# Designing a minibinder against a HigA antidote protein

The target is a bacterial addiction module antidote protein of the HigA family.

Target sequence: MNTKTIPEPHPGEILLEEYIKPAGVTPYRVAKDSGISQPTMNQIVNGKRPISTETALRLATYFSTSCELWVNLQKNYDLRIAERDLLPRIQAEVKPLQLGAA

Starting binder sequence: SDKEELKKLLKKMAKVVKKLRKKRDDKDALKEFKELADKVKDLAKKVPGVDEHSFEYMARAFGAGRIRRAIFIYETIKDFDKRL

Backbone model:
Amino acid sequence: MNTKTIPEPHPGEILLEEYIKPAGVTPYRVAKDSGISQPTMNQIVNGKRPISTETALRLATYFSTSCELWVNLQKNYDLRIAERDLLPRIQAEVKPLQLGAA
Amino acid sequence: SDKEELKKLLKKMAKVVKKLRKKRDDKDALKEFKELADKVKDLAKKVPGVDEHSFEYMARAFGAGRIRRAIFIYETIKDFDKRL
Repeated sequence: MNTKTIPEPHPGEILLEEYIKPAGVTPYRVAKDSGISQPTMNQIVNGKRPISTETALRLATYFSTSCELWVNLQKNYDLRIAERDLLPRIQAEVKPLQLGAA
Repeated sequence: SDKEELKKLLKKMAKVVKKLRKKRDDKDALKEFKELADKVKDLAKKVPGVDEHSFEYMARAFGAGRIRRAIFIYETIKDFDKRL
């Protein structure tokens, strides 16, 4: 089994490390200027809280990105985690629909 | 058109990303990704309605050696036209 798969980063890691820090601003300033509460911003950048649709709109406006960037970062992360943590149990519990000759 | 050329470059990048997922230190693939990332960054500025800033962040992350994050950003923005 290959344990060196590229792990999916939490969207907050992408926000902090690739948008906030390179822009030379702080999470505090981003939250203040985008209307995101300080506790919410702190939880997002620390990987404790998902980016909601409203937060995605605020970040997209602030950083001049598409809203789809933030929504899809969150969706892809959620799917990857669910595949790791939930899918094996679901596959054991749920049988694929059987179509065909019988 | 600049939009169609951008799509072509992003398809080329998908092949390079497959190589990098198989061998993270594939030096030829790393060089090719860098060249393509710089091209798509510059070309995205010319295509209306494209998230040019995220292409720039992707290229910057890759150039700084943050390959994992660059690939994740690329995977998220490569289908820029699908929203419509």

All structures and outcomes here are computed predictions rather than measurements, and real binding may differ.

## Step 1: T76→A and F80→Y

Problem: Do T76→A in binder helix 4 and F80→Y in a loop improve or worsen binding?

Solution: They greatly improve predicted binding. The starting binder cannot be placed reliably, whereas A76 now rests against target L69, N72 and L73, its backbone hydrogen-bonding to N72. Binder Y80 makes no lasting contact. Alanine may fit this helical surface better than threonine, though neither change is tested alone. Both enter the working design.

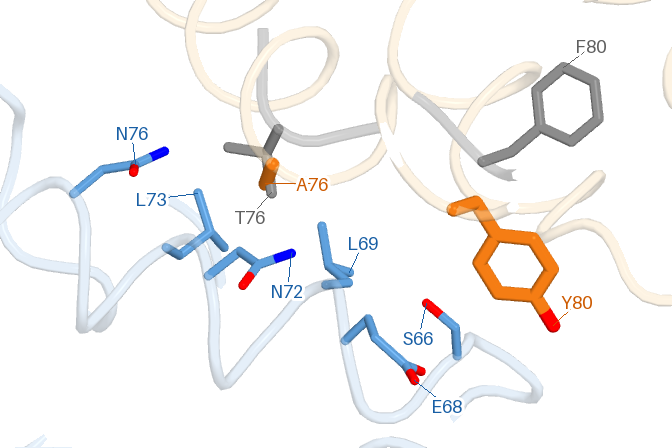
T76→A and F80→Y, with old side chains in gray, new ones in orange and target residues, including L69, N72 and L73, in blue. Here and below, any dashes link polar atoms that lie close in one sampled model; the text counts only contacts that most of the models share.

## Step 2: H53→Q and S54→F

Problem: Is the variant with H53→Q and S54→F, both in helix 3, an upgrade or a downgrade?

Solution: A large predicted downgrade. Binder H53 hydrogen-bonds to the backbone of target S64, while S54 bonds to target Y19 and lies against L69. Their replacements only graze the target, and binder D51 loses its hold on target S66. Phenylalanine may be too bulky here, but either change could be responsible. Neither is kept.

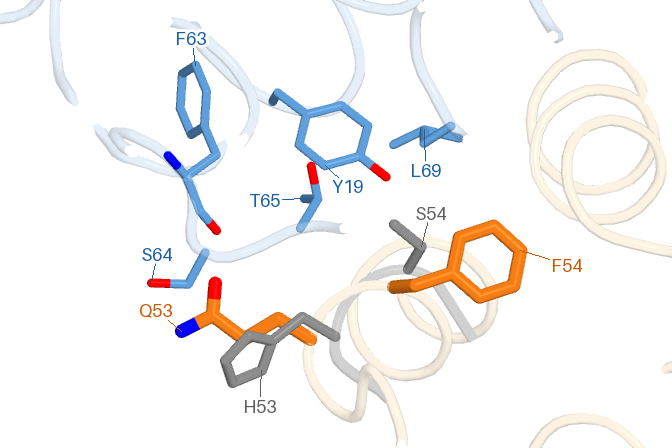
H53→Q and S54→F with target Y19, F63, S64 and L69.

## Step 3: D51→G

Problem: True or false: compared with the working design, the loop change D51→G alters binding very little.

Solution: False; predicted binding deteriorates sharply. Binder D51 sits against target T65 and S66, hydrogen-bonding to both the backbone and side chain of S66. Glycine has no side chain to do this. Binder S54 gains a bond to the S66 backbone, but the bonds to target S64 and Y19 vanish, suggesting that aspartate also positions its neighbors. D51 stays.

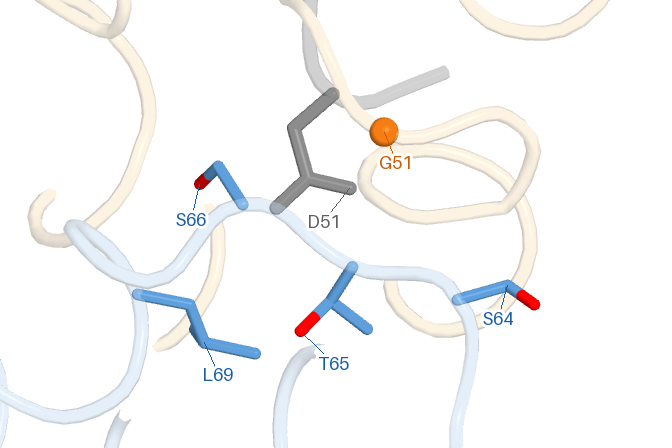
D51→G with target S64, T65, S66 and L69.

## Step 4: D38→S and D51→S

Problem: Should I expect D38→S in helix 2 and D51→S in the loop to boost binding?

Solution: No, expect a steep decline. Binder position 38 has no stable contact either way. S51 keeps the bond to the backbone of target S66 but not to its side chain, and the neighboring bonds to target S64 and Y19 disappear. A short hydroxyl side chain probably replaces only part of what the carboxylate does. Both changes are dropped.

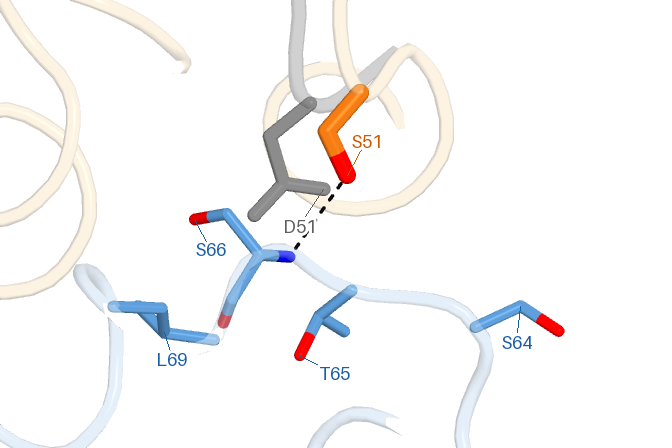
D51→S with target S64, T65, S66 and L69.

## Step 5: R69→A and I73→L

Problem: Does pairing R69→A with I73→L in helix 4 improve binding, or is it a liability?

Solution: It is predicted to be a serious liability. Binder R69 forms salt bridges with target E13 and E18, while alanine simply touches E18. Leucine at 73 keeps target I14 but trades E18 for Y19, and binder A76 loses target L69. Altered packing could matter as much as the lost charge, and the pair cannot separate them. The working design stands.

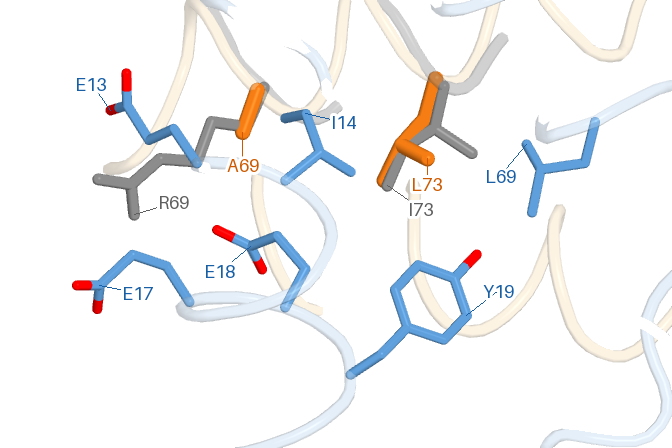
R69→A and I73→L with target E13, I14, E18 and Y19.

## Step 6: Y57→A

Problem: Is Y57→A in helix 3 harmful or helpful?

Solution: Helpful, according to the prediction. Alanine lies against target Y19 as tyrosine does, and binder R60 gains a hydrogen bond to the backbone of target E18. Removing the large ring may let the helix settle more closely. A57 joins the working design.

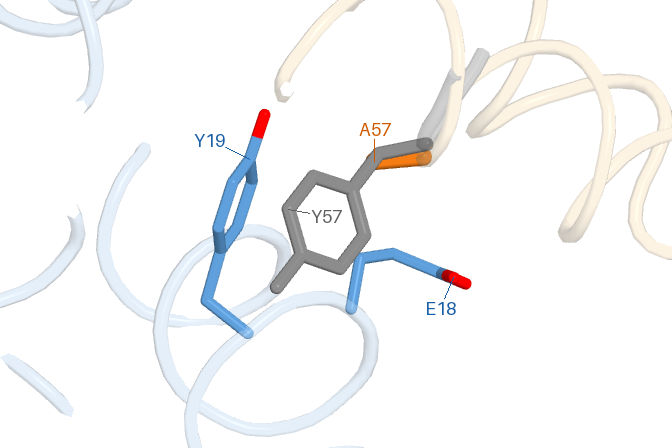
Y57→A with target E18 and Y19.

## Step 7: D51→N and R60→H

Problem: Can you tell whether D51→N in the loop and R60→H in helix 3 improve or worsen binding?

Solution: They worsen modelled binding considerably. Binder N51 bonds to the backbone of target S64 instead of to S66. H60 loses arginine's bond to target E18 and its contact with P22, and binder S54 lets go of target Y19 and L69. The missing carboxylate and histidine's shorter reach may both contribute. Neither change is kept.

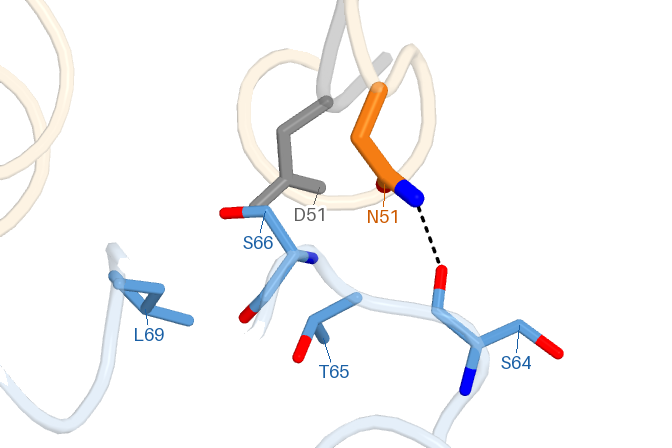
D51→N with target S64, T65, S66 and L69.

## Step 8: R21→V

Problem: Is R21→V in helix 1 an upgrade or a downgrade?

Solution: Neither; the prediction is a sideways move. Valine makes no persistent contact and removes a positive charge from beside target R80, but the salt bridge between binder E75 and R80 also goes. The two effects may roughly cancel. R21 stays.

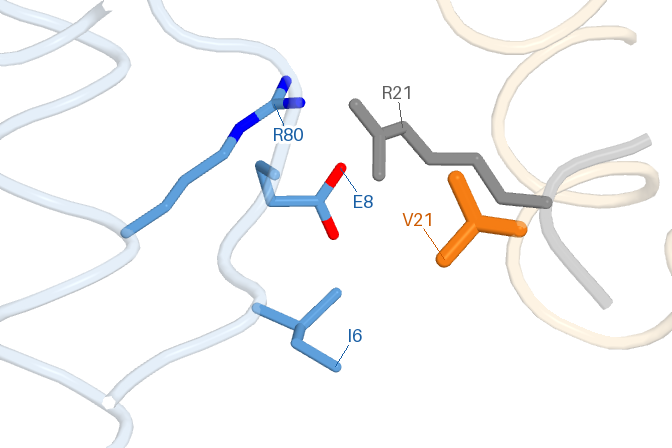
R21→V with target I6, E8 and R80.

## Step 9: I73→V and R83→E

Problem: True or false: I73→V in helix 4 and R83→E in the terminal loop alter binding very little.

Solution: True, as modelled. Binder I73 rests on target I14 and E18, while the smaller valine only brushes I14, Y19 and L69. Binder E83 gives up arginine's salt bridge with target E68. These losses do not explain the neutral result. The working design is unchanged.

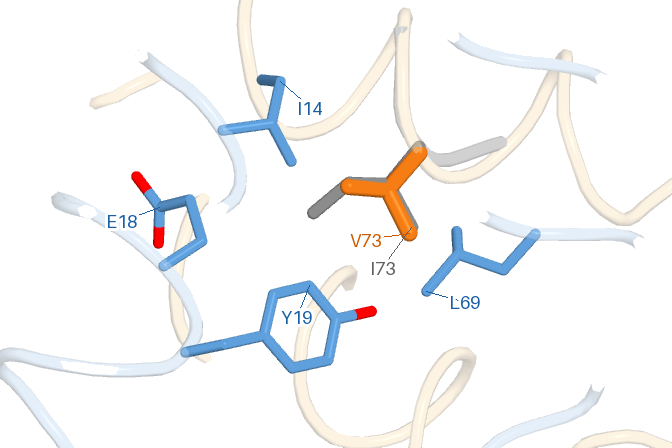
I73→V with target I14, E18, Y19 and L69.

## Step 10: D51→G and H53→P

Problem: Should I expect a boost from D51→G in the loop and H53→P in helix 3?

Solution: No, expect a large decline. Binder G51 loses aspartate's contacts with target T65 and S66, and binder S54 slips off target L69. Proline still touches target S64, as histidine does, though it may distort the helix. Since glycine alone fares badly in step 3, it could be enough to account for this. Both are discarded.

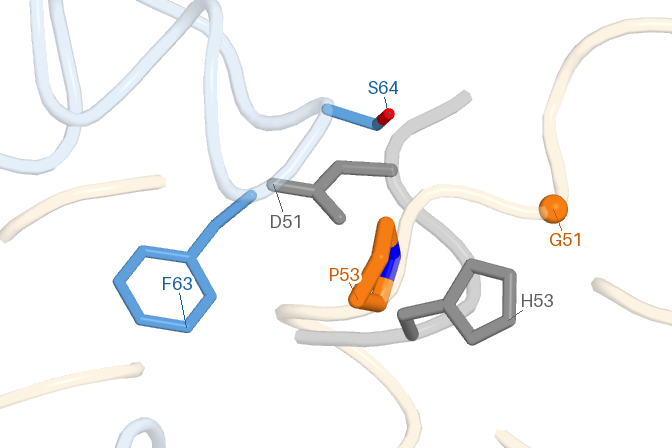
D51→G and H53→P with target F63 and S64, the old binder overlaid on the new pose.

## Step 11: R24→F and R69→S

Problem: Do R24→F in a loop and R69→S in helix 4 improve binding, or are they a liability?

Solution: They improve predicted binding. Binder F24 grazes target T3, where arginine has no stable partner. S69 gives up the salt bridges to target E13 and E18 but still touches E18. Meanwhile binder A61 meets target E18, and binder F72 meets target I14. Closer packing may outweigh the lost bridges, though neither change can be credited alone. Both are carried forward.

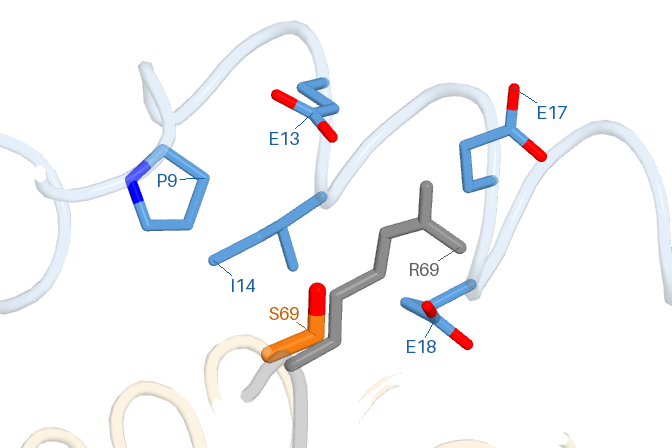
R69→S with target P9, E13, I14, E17 and E18.

## Step 12: A61→Q

Problem: Is A61→Q in helix 3 harmful or helpful?

Solution: Very harmful, the prediction suggests. Binder A61 sits against target E18, and with glutamine the binder can no longer be placed with confidence. There are no new contacts to read, but the longer side chain plausibly lacks room. A61 stays.

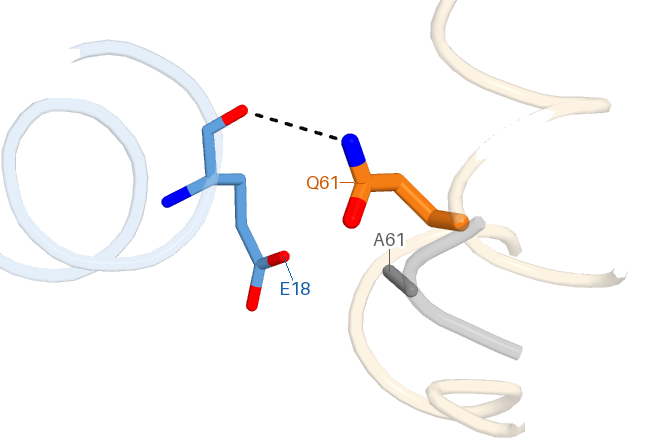
A61→Q with target E18.

## Step 13: S69→E

Problem: Does S69→E in helix 4 improve or worsen binding?

Solution: It worsens predicted binding. Glutamate exchanges serine's contact with target E18 for one with I14 and brings a negative charge near target E13. Binder A61 and F72 lose their contacts with E18 and I14, respectively. Repulsion from this acidic helix is a likely cause. S69 stays.

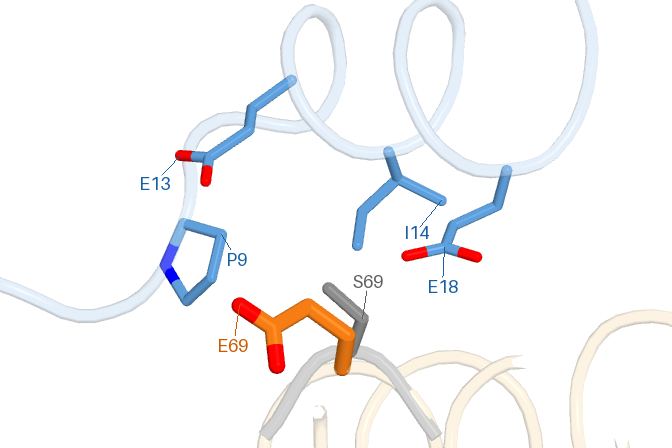
S69→E with target P9, E13, I14 and E18.

## Step 14: R66→Y and R68→I

Problem: Is the variant with R66→Y in a loop and R68→I in helix 4 an upgrade or a downgrade?

Solution: A severe downgrade in the model. Binder R66 forms a salt bridge with target E18, and R68 lies against target I6. Without them, no reliable arrangement of the complex emerges. Losing two positive charges near an acidic surface may be the reason, although their shares are unknown. Both arginines remain.

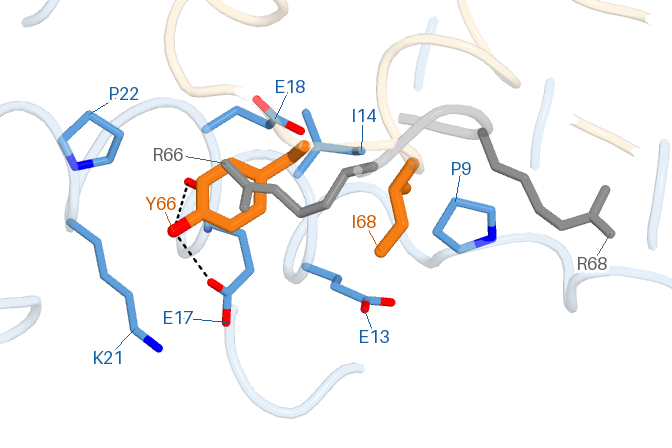
R66→Y and R68→I with target residues including E13, E17 and E18.

## Step 15: D51→H

Problem: True or false: the loop change D51→H makes little difference to binding.

Solution: False; computed binding deteriorates greatly. Histidine still lies against target T65 and S66 but makes neither of aspartate's hydrogen bonds, and binder S54 loses target Y19 and L69. Filling the space is apparently not enough. D51 is retained.

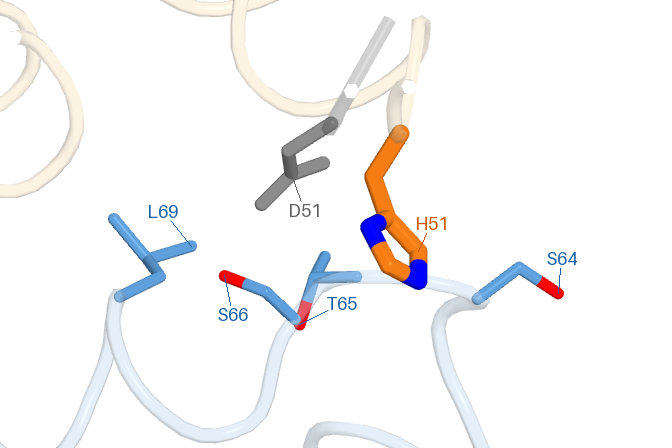
D51→H with target S64, T65, S66 and L69.

## Step 16: A61→S and A76→I

Problem: Should I expect A61→S in helix 3 and A76→I in helix 4 to boost binding?

Solution: No, expect a major decline. Binder S61 adds a hydrogen bond to target E18. I76 still touches target L69, N72 and L73 but loses the backbone bond to N72. Binder F72 also parts from target I14, and binder R21 loses a salt bridge with target E8. Isoleucine, branched like the original threonine, may hold the helices apart, though serine could contribute too. Neither is kept.

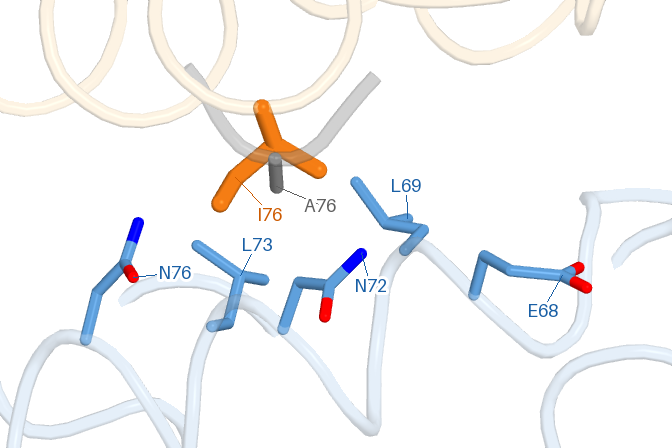
A76→I with target L69, N72 and L73 among the residues drawn.

## What the predictions favor

The best design overall carries T76→A, F80→Y, Y57→A, R24→F and R69→S, and its predicted binding is far better than that of the starting binder.

Final sequence: SDKEELKKLLKKMAKVVKKLRKKFDDKDALKEFKELADKVKDLAKKVPGVDEHSFEAMARAFGAGRIRSAIFIYEAIKDYDKRL

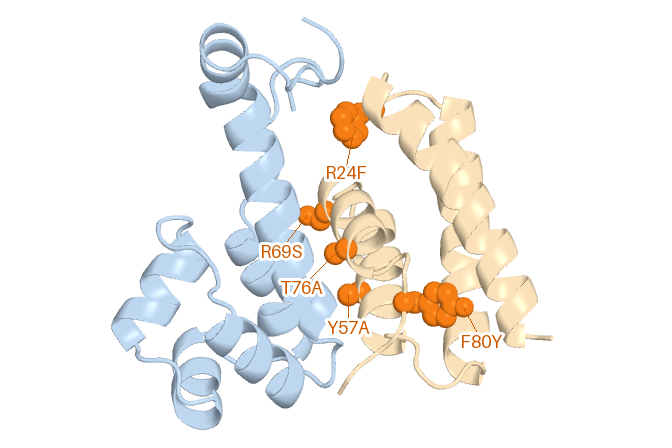
The final complex, with the target in pale blue, the binder in pale orange and side chains that differ from the start as orange spheres.

At the target's S64–S66 loop, the predictions favor aspartate at binder position 51, hydrogen-bonded to S66. Every variant that replaces it fares far worse. Beside it, binder H53 touches target S64 and binder S54 bonds to target Y19.

Against the target's helices, they favor small side chains: alanine at binder positions 57 and 61 and, on the evidence of paired changes, alanine at 76 and serine at 69. These appear to leave room for the hydrophobic binder residues F72 and I73 to cover target I14. The best design also keeps arginines at 60, 66 and 68, the first two engaging target E18. Binder R21 and R83 seem more dispensable.

The predictions argue against bulk at binder positions 57 and 61, and probably at 54 and 76, against a negative charge at 69, and against removing R66 and R68 together.